# Interface edits in a minibinder against a PIN family toxin

The target was a putative bacterial toxin-antitoxin system toxin component of the PIN family.

Target sequence: MKVFIDTNILISAALFPNSIPFQAYCRAVSYPNSAIICDLNIDELKEVFNRKFPTKTLILDQFLSAIMTSITIVKVPEAPIDDESKIRDEKDKPIFRAAVMAGADVFLIGDKDFLESGIKDPRIMTPHDFLNVERLYTKQKE

Starting binder sequence: NNEDDKMLIFTEPIDFEKDDEDKVLEKLAKKYIKKSGKKGKKKLKEALKEAKKDLKEVKKNYKKARVQLIAVEDKDGKVTFLVPVIAVEKIQ

Structure prediction before any mutation:
Amino acid sequence: MKVFIDTNILISAALFPNSIPFQAYCRAVSYPNSAIICDLNIDELKEVFNRKFPTKTLILDQFLSAIMTSITIVKVPEAPIDDESKIRDEKDKPIFRAAVMAGADVFLIGDKDFLESGIKDPRIMTPHDFLNVERLYTKQKE
Amino acid sequence: NNEDDKMLIFTEPIDFEKDDEDKVLEKLAKKYIKKSGKKGKKKLKEALKEAKKDLKEVKKNYKKARVQLIAVEDKDGKVTFLVPVIAVEKIQ
Repeated sequence: MKVFIDTNILISAALFPNSIPFQAYCRAVSYPNSAIICDLNIDELKEVFNRKFPTKTLILDQFLSAIMTSITIVKVPEAPIDDESKIRDEKDKPIFRAAVMAGADVFLIGDKDFLESGIKDPRIMTPHDFLNVERLYTKQKE
Repeated sequence: NNEDDKMLIFTEPIDFEKDDEDKVLEKLAKKYIKKSGKKGKKKLKEALKEAKKDLKEVKKNYKKARVQLIAVEDKDGKVTFLVPVIAVEKIQ
């Protein structure tokens, strides 16, 4: 599956090893899955760390290096898409647009506004839900 | 619990035309052992076996990949999580 990863999932994965978001990150970036983020996600990740976690720059640098080697980074398309009207927060529309235009199967996010949006494609999933689907899929593959 | 845990990431590139998968995995394992010693050796062997199986499938369709080991150690140094990550290169 192509998995578009929201910035807050990346922040949680970097800060909290072995957490549910961290485990979801590990599954999303590894074959047979592939992970996607956009340039705005990178910018936001850096901004949050500089503002909220300025003493954790080493963790940020290590995690950015891992991202650059394991995740496809796309540019946000300029043209709006129809389904982004279902998203209430205007600042989130470009992120969703990037996920759709990159052909994501899953949008990995914990935000209730997205989960309650009624969007069906890409499938909106929490880290917890994503790990449950992956466990069932992995068992079948055995 | 998670606040005391330590995340370790080890990465090796692989070019399937030039590199021997077993030697790349050996190099990755040596990096892990140099940093963590013999802690989690069973989990390391399982992760490398999984990585080797996945690399055989990746090789069929991709020229290049990156192989990572992602490990988590608790405050006592016990390895509680160790998995391979195989990221394929972006098609240009």

All structures and binding effects described here were predicted by computation, and none was measured.

## The binder's strands and the neighbouring helix

The first mutant, V58L/Q68F/V85N, was made from the starting design, the initial template. Binder Val58, in helix 2, had rested against target Tyr31; Gln68, in strand 2, had hydrogen-bonded to target Thr69; and Val85, in strand 4, had touched target Val29 and Ser30. Per the model, binding moved downward relative to the template, which was retained. The mutant could not be placed reliably on the target, so neither its contacts nor the edit responsible could be identified.

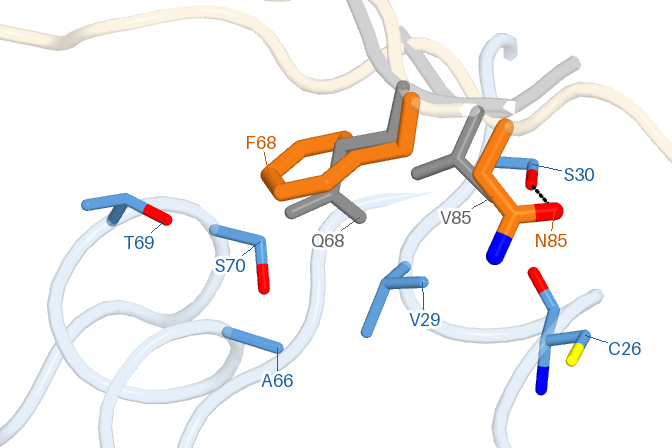
V85N and Q68F are shown near target Val29, Ser30, Ala66 and Thr69, with old side chains gray, new ones orange and target residues blue. Here and below, any dashes link polar atoms that lie close in one sampled model; the discussion ignores those that don't recur across predictions.

M7V/Q68S/I70F altered strands 1 and 2. Binder Met7 had lain against target Pro17 and Phe22, Gln68 had bonded to target Thr69, and Ile70 had met target Phe22 and Cys26. For this mutant, the predicted strength of binding shrank, and the edits were dropped. No dependable pose emerged. Reshaping the nonpolar surface over target Phe22 may have spoiled the fit, although the edit at position 68 could equally have contributed.

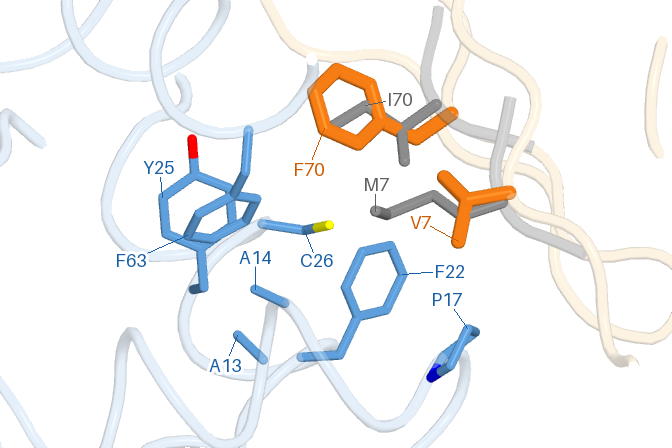
M7V and I70F are shown with target Pro17, Phe22 and Cys26.

F81G removed an aromatic side chain from binder strand 3, where it had contacted target Asn18, Phe22, Gln23 and Cys26. The prediction classed the edit as roughly affinity-neutral, and the template stood. Gly81 only grazed target Asn18, binder Ile70 lost target Cys26, and binder Lys90 lost target Thr72, while binder Met7 gained target Phe63. Despite its broad footprint, the ring apparently contributed little net binding, or its loss was offset elsewhere.

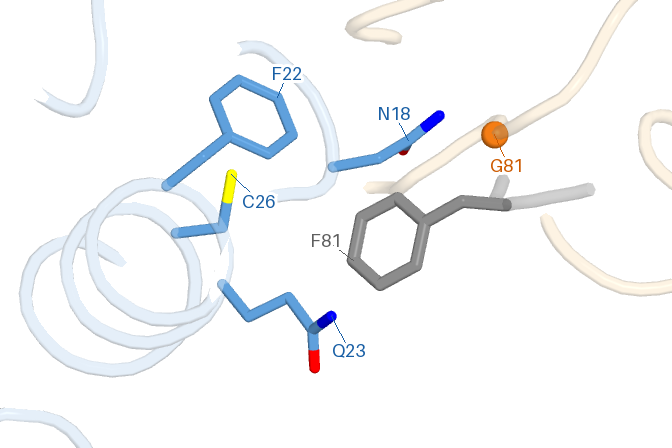
F81G is shown with target Asn18, Phe22, Gln23 and Cys26.

In D54S/R66P, the replaced binder residues were Asp54 of helix 2, which had brushed target Tyr31 and Lys141, and Arg66 of strand 2, which had leaned on target Thr69. With these edits on the binder, computed affinity decreased, so the template was kept. The bound arrangement was uncertain. Proline lacks a backbone amide hydrogen and often distorts strands, which made R66P a plausible cause, but it was not tested alone.

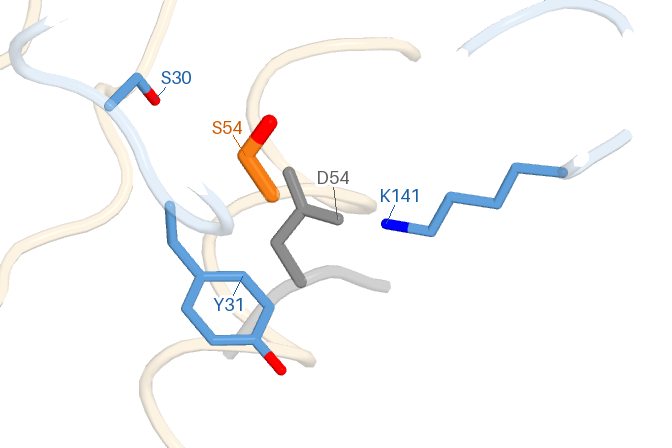
D54S is shown laid onto the template's pose, near target Ser30, Tyr31 and Lys141.

D5F/Q68V/K78N changed binder Asp5, a loop residue in faint contact with target Pro17; Gln68, the partner of target Thr69; and Lys78, a strand 3 residue without a stable target contact. Once these edits were made, the binder was predicted to hold the target more loosely, and they were discarded. With no trustworthy pose, the loss could not be traced to any particular position.

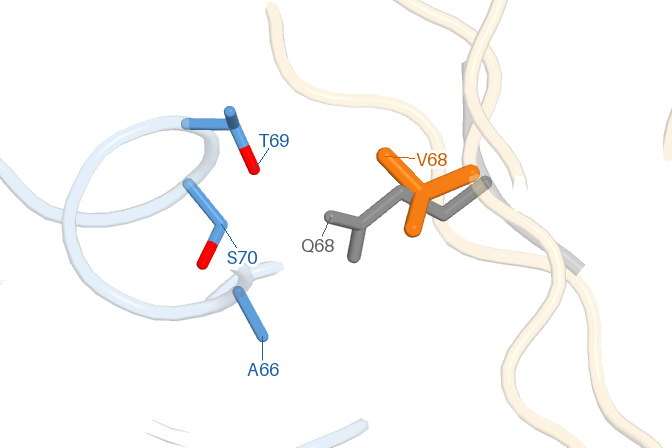
Q68V is shown with target Ala66, Thr69 and Ser70.

D5R/M7Q/V85M involved both ends of the interface. Binder Asp5 had skimmed target Pro17, Met7 had covered target Pro17 and Phe22, and Val85 had sat against target Val29 and Ser30. The model indicated that the edits weakened the interface, and the template was unchanged. The new contacts could not be assigned. A polar glutamine may have suited the nonpolar rings of target Pro17 and Phe22 poorly, though its effect was not separable from the others.

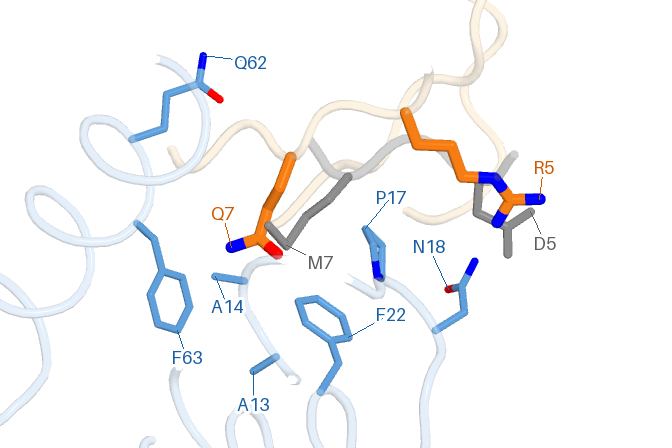
M7Q and D5R are shown with target Pro17, Asn18, Phe22 and Phe63.

## Around target Tyr31 and Ser70

V58A shortened the binder side chain in helix 2 that had rested against target Tyr31. Per the model, binding after this edit moved upward, and the mutant became the template. Ala58 still touched target Tyr31, but the pose shifted. Binder Arg66 and Gln68 gained hydrogen bonds to the backbone of target Thr69 and Ala66, respectively, and binder Leu82 reached target Phe22. Meanwhile, binder Ile70 left target Cys26, and binder Phe81 left target Phe22 and Gln23.

In the new pose, binder Val85 also took over from Ile86 in making backbone hydrogen bonds with target Ser30 and Tyr31. The smaller side chain probably let the binder settle differently against the tyrosine, which would explain how so modest an edit rearranged contacts across the interface.

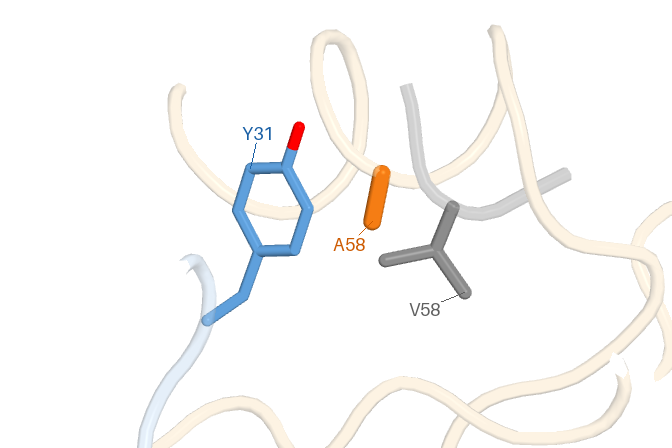
V58A is shown beside target Tyr31.

N1F/I86Q replaced the binder's terminal Asn1, which had touched target Phe16, and Ile86 of strand 4, which now lay on target Ser70. The modelled strength of binding fell for this mutant, and the V58A template remained. Phe1 found no lasting partner. Gln86 stayed against target Ser70 and hydrogen-bonded to its backbone, and binder Ala87 gained target Tyr31. These additions may not have repaid the lost terminal contact or the cost of stripping water from a polar amide.

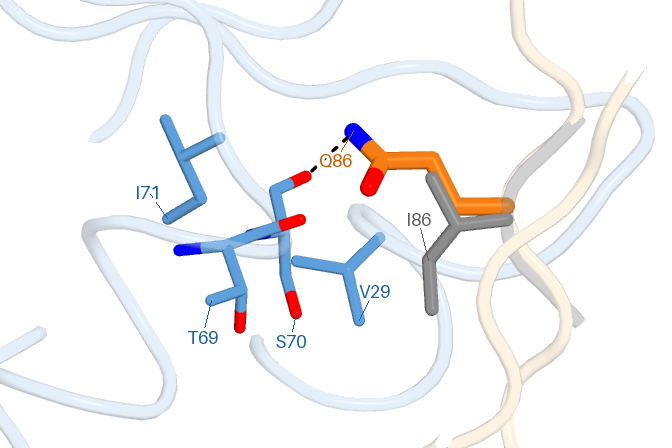
I86Q is shown with target Val29, Thr69, Ser70 and Ile71.

D54E/E57D/A58D was confined to binder helix 2, where Asp54 had lightly touched target Ser30 and Tyr31, and Glu57 and Ala58 had both pressed against that tyrosine. The combination was predicted to be strongly affinity-reducing and was not carried forward. No reliable complex was obtained. A charged aspartate in the space occupied by alanine's methyl group was a likely liability, although the neighbouring edits may also have disturbed the fit.

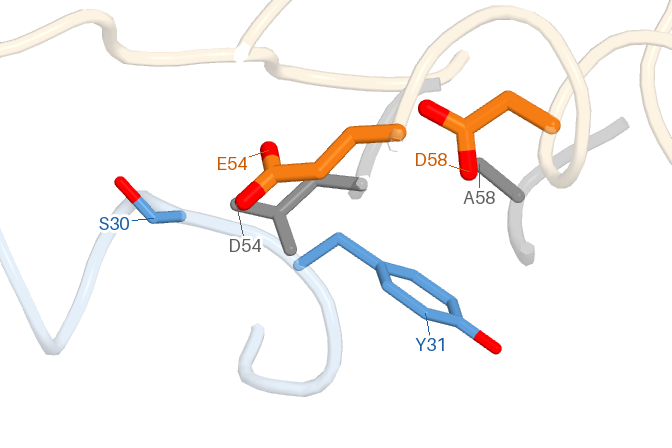
D54E and A58D are shown with target Ser30 and Tyr31.

## The amino-terminal loop and the strands facing target Thr69

D5N removed the charge from binder Asp5, which had no persistent target contact in this template. Computed affinity approximately matched that of the template, and the edit was set aside. Asn5 lay against target Pro17 and hydrogen-bonded to its backbone. As the pose shifted, binder Asn2 gained target Phe16, and binder Phe81 gained target Asn18 and Phe22. However, target Ala66 lost both its contact with binder Ile9 and its backbone bond to binder Gln68, and binder Leu82 left target Phe22. The gains and losses seemed to cancel.

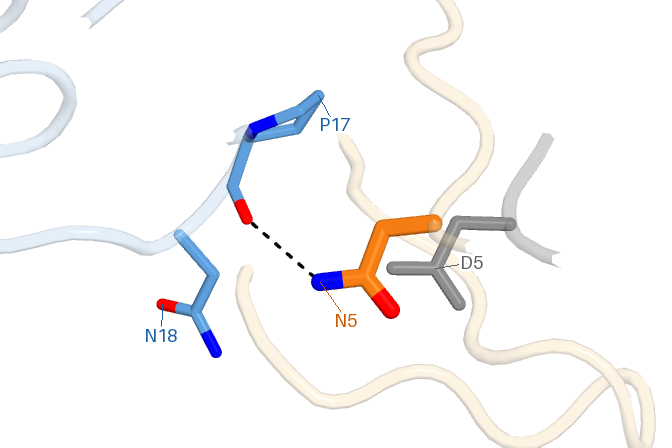
D5N is shown with target Pro17 and Asn18.

Q68R/I86Y enlarged two binder residues facing the same helical stretch of the target. Gln68 had lain on target Ala66 and hydrogen-bonded to its backbone and to target Thr69, while Ile86 had contacted target Ser70. With both edits in place, the binder was expected to bind far more loosely, and the template was kept. The model gave no credible placement. Arginine and tyrosine may have been too bulky for a close approach to these small target residues, and any burial of the arginine's charge would have added a cost.

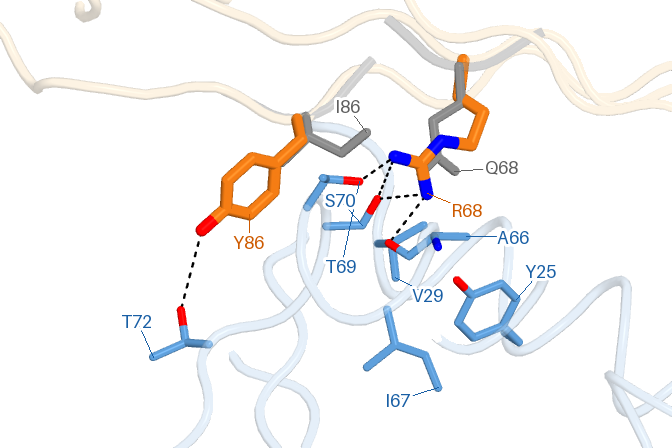
Q68R and I86Y are shown with target Tyr25, Val29, Ala66, Thr69 and Ser70.

## The binder's helices

K41L exchanged a charged residue for a nonpolar one in binder helix 2, where Lys41 had made no regular contact with the target. According to the model, the edit left the interface essentially intact, and it was not retained. Leu41 likewise failed to engage the target, which probably explained the lack of effect.

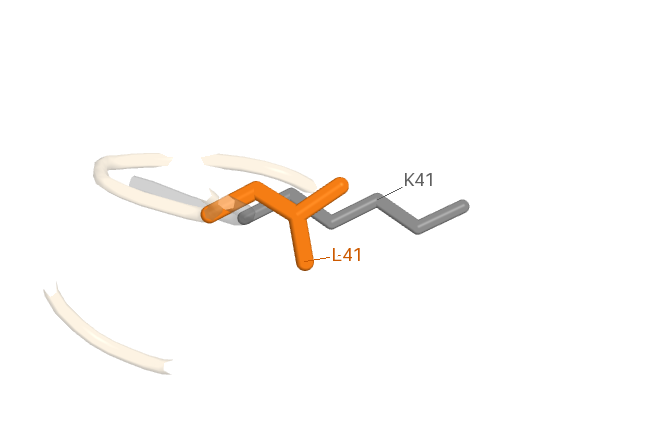
K41L is shown on the binder, with no target residue close enough to be drawn.

K23E reversed a charge in binder helix 1, at another position with no settled target partner. Modelled binding moved neither appreciably up nor down, so the template stayed. Glu23 acquired no consistent contact either, suggesting that the charge here mattered little to the target.

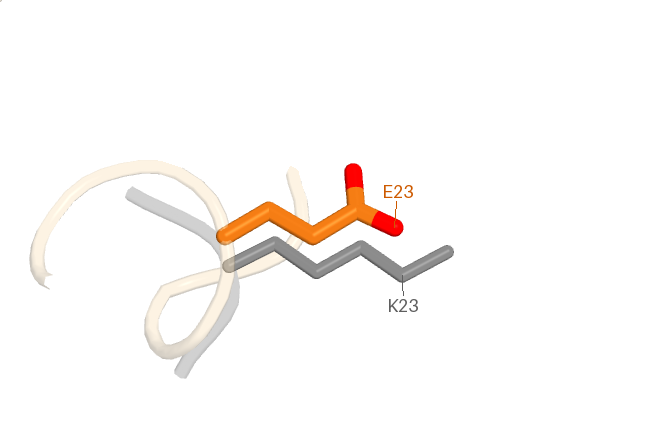
K23E is shown on the binder, with no target residue within drawing distance.

## Strand 4 and the amino terminus

T11L/V85F changed binder Thr11 of strand 1, which had only grazed target Thr69, and binder Val85, whose backbone had bonded to target Ser30 and to the backbone of target Tyr31. The predicted strength of binding shrank sharply, and the mutant was rejected. Its pose was unresolved. Backbone hydrogen bonds require close, well-aligned chains, so a large ring at position 85 could have obstructed the pairing. Asparagine and methionine there had also accompanied predicted losses, but always alongside other edits.

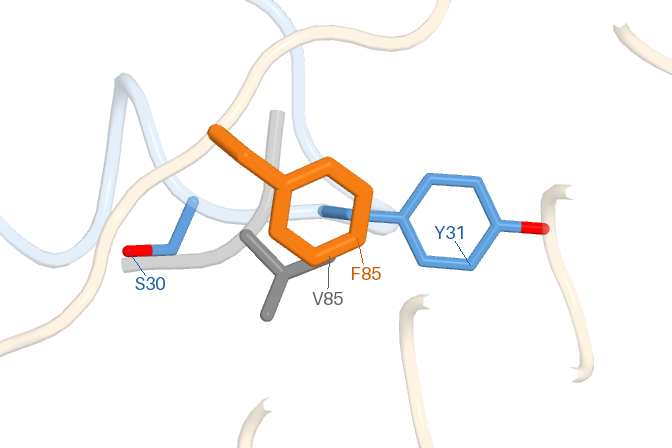
V85F is shown with target Ser30 and Tyr31.

N1L/N2D/N61S replaced three binder asparagines. Asn1 had rested on target Phe16, whereas Asn2 had marginal contact with target Lys56, as did Asn61 of helix 2 with target Tyr31. The set was computed to be about affinity-neutral and was left out of the template. Leu1 lay against target Pro17 and Ile59, and its backbone hydrogen-bonded to target Lys56 and to the backbone of target Leu15. Asp2 still brushed target Lys56, and Ser61 had no stable partner. The added contacts brought no clear predicted benefit, perhaps because ordering a flexible chain end costs entropy.

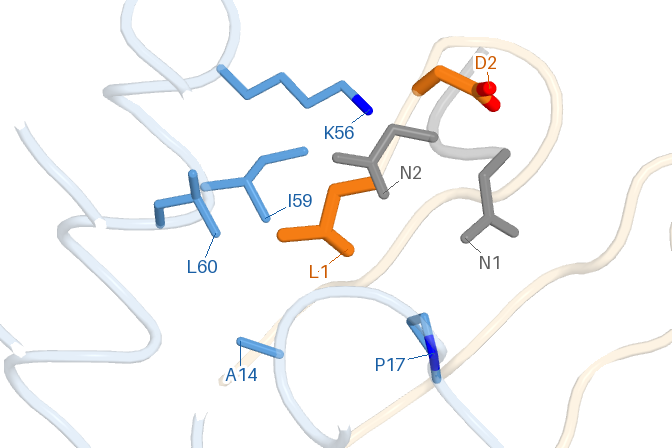
N1L and N2D are shown near target Pro17, Lys56 and Ile59, with the old binder laid onto the new pose.

N1D/Q68F/I86A altered binder Asn1 at target Phe16, binder Gln68 with its hydrogen bonds to target Ala66 and Thr69, and binder Ile86 at target Ser70. Predicted affinity decreased greatly relative to the template, which again stood. No binding geometry could be trusted. Phenylalanine may have crowded the target helix while alanine left a gap beside it, but the individual contributions remained unknown.

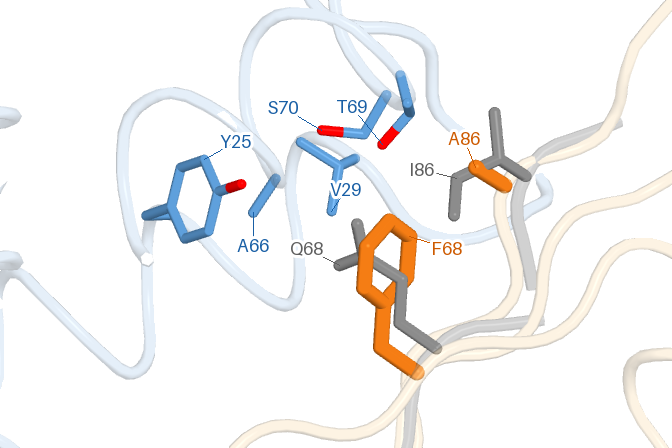
Q68F and I86A are shown with target Tyr25, Val29, Ala66, Thr69 and Ser70.

## The surfaces around target Phe22 and Ala66

S36Q/L82Y paired an edit at binder Ser36, a helix 1 residue lacking steady target contact, with one at binder Leu82 of strand 3, which had touched target Phe22 and Cys26. Once the edits were introduced, the binder was predicted to bind far more tightly, and this mutant became the template. Tyr82 preserved the leucine's contacts, extended to target Gln23 and hydrogen-bonded to target Asn18. Binder Met7 also gained target Phe63.

Tyrosine plausibly suited this patch because its ring could cover the nonpolar surface while its hydroxyl reached a polar neighbour. Gln36 still had no steady partner, so the contacts pointed toward L82Y, although no mutant separated the two edits.

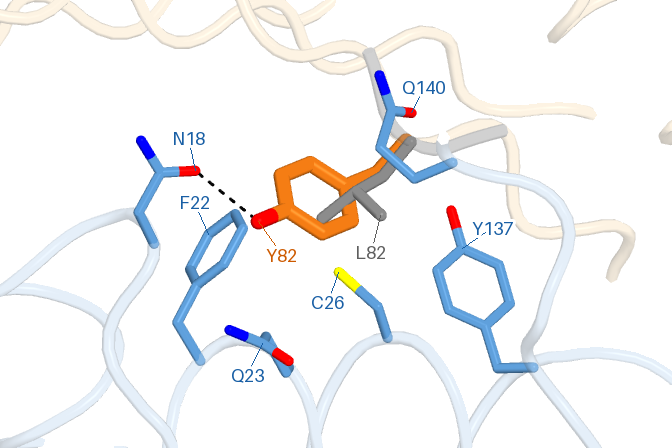
L82Y is shown with target Asn18, Phe22, Gln23 and Cys26.

D5N/M7A/Q68L revisited three binder positions. Asp5 had been at the edge of contact with target Pro17; Met7 had reached target Pro17, Phe22, Ile59 and Phe63; and Gln68 had lain on target Ala66, bonding to its backbone and to target Thr69. The model indicated that the edits strengthened the interface, and all three were carried forward. Asn5 rested on target Pro17 and bonded to its backbone, Ala7 kept only target Pro17, and Leu68 fitted against target Ala66 and Thr69. Binder Glu3 gained target Phe16, while binder Ile86 lost target Val29.

Neither the long methionine nor the glutamine's hydrogen bonds therefore appeared indispensable. Leucine may have matched the methyl groups of target Ala66 and Thr69 in both reach and nonpolar character. D5N alone had been about neutral in an earlier template, so the predicted gain could be assigned only to the combination.

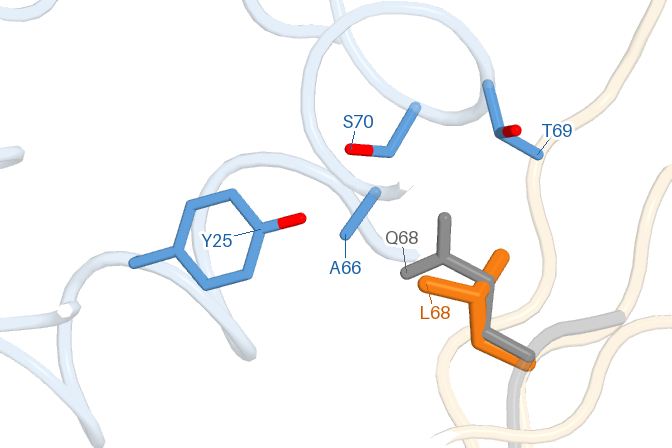
Q68L is shown with target Tyr25, Ala66, Thr69 and Ser70.

## The interface as a whole

The best design carried D5N/M7A/S36Q/V58A/Q68L/L82Y. It was predicted to bind far better than the starting design, and its interface was modelled with confidence.

Final binder sequence: NNEDNKALIFTEPIDFEKDDEDKVLEKLAKKYIKKQGKKGKKKLKEALKEAKKDLKEAKKNYKKARVLLIAVEDKDGKVTFYVPVIAVEKIQ

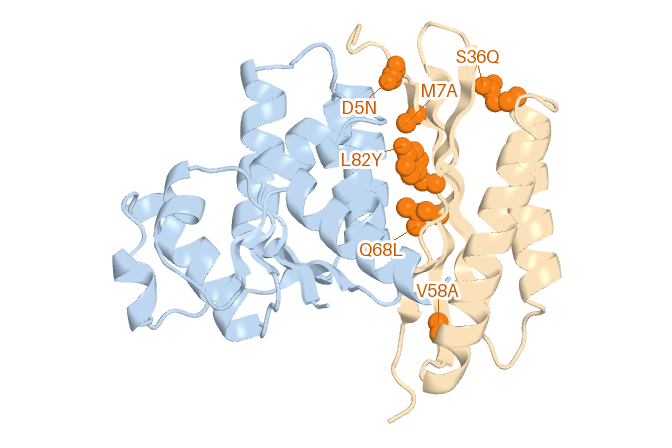
The whole final complex is shown with the target pale blue, the binder pale orange and the side chains that differ from the start as orange spheres.

The predictions favored a small residue at binder position 58, lying with Glu57 against target Tyr31; alanine there was the only gain isolated by a single edit. Nearby, binder Pro84 covered target Val29 and Ser30, and the backbone of binder Val85 bonded to target Ser30 and Tyr31. Over target Phe22, the favored surface combined the binder's nonpolar Ile70 and Val72 with Tyr82, an aromatic residue that also covered target Gln23 and Cys26 and hydrogen-bonded to target Asn18.

Along target Ala66, Thr69 and Ser70, the predictions favored medium-sized aliphatic side chains at binder positions 9, 68 and 86, with binder Arg66 bonding to the target backbone. At the loop holding target Phe16 and Pro17, the preferred combination was binder Glu3, a hydrogen-bonding Asn5 and a small Ala7.

The choices to avoid were less certain, since each came from a mutant with several edits. They included leucine or aspartate at binder position 58, proline at 66, phenylalanine, arginine or the shorter serine and valine at 68, valine or glutamine at 7, and the tested replacements of Ile70, Val85 and Ile86. Edits to helix positions away from the target, and extra contacts at the very end of the chain, offered no clear predicted advantage.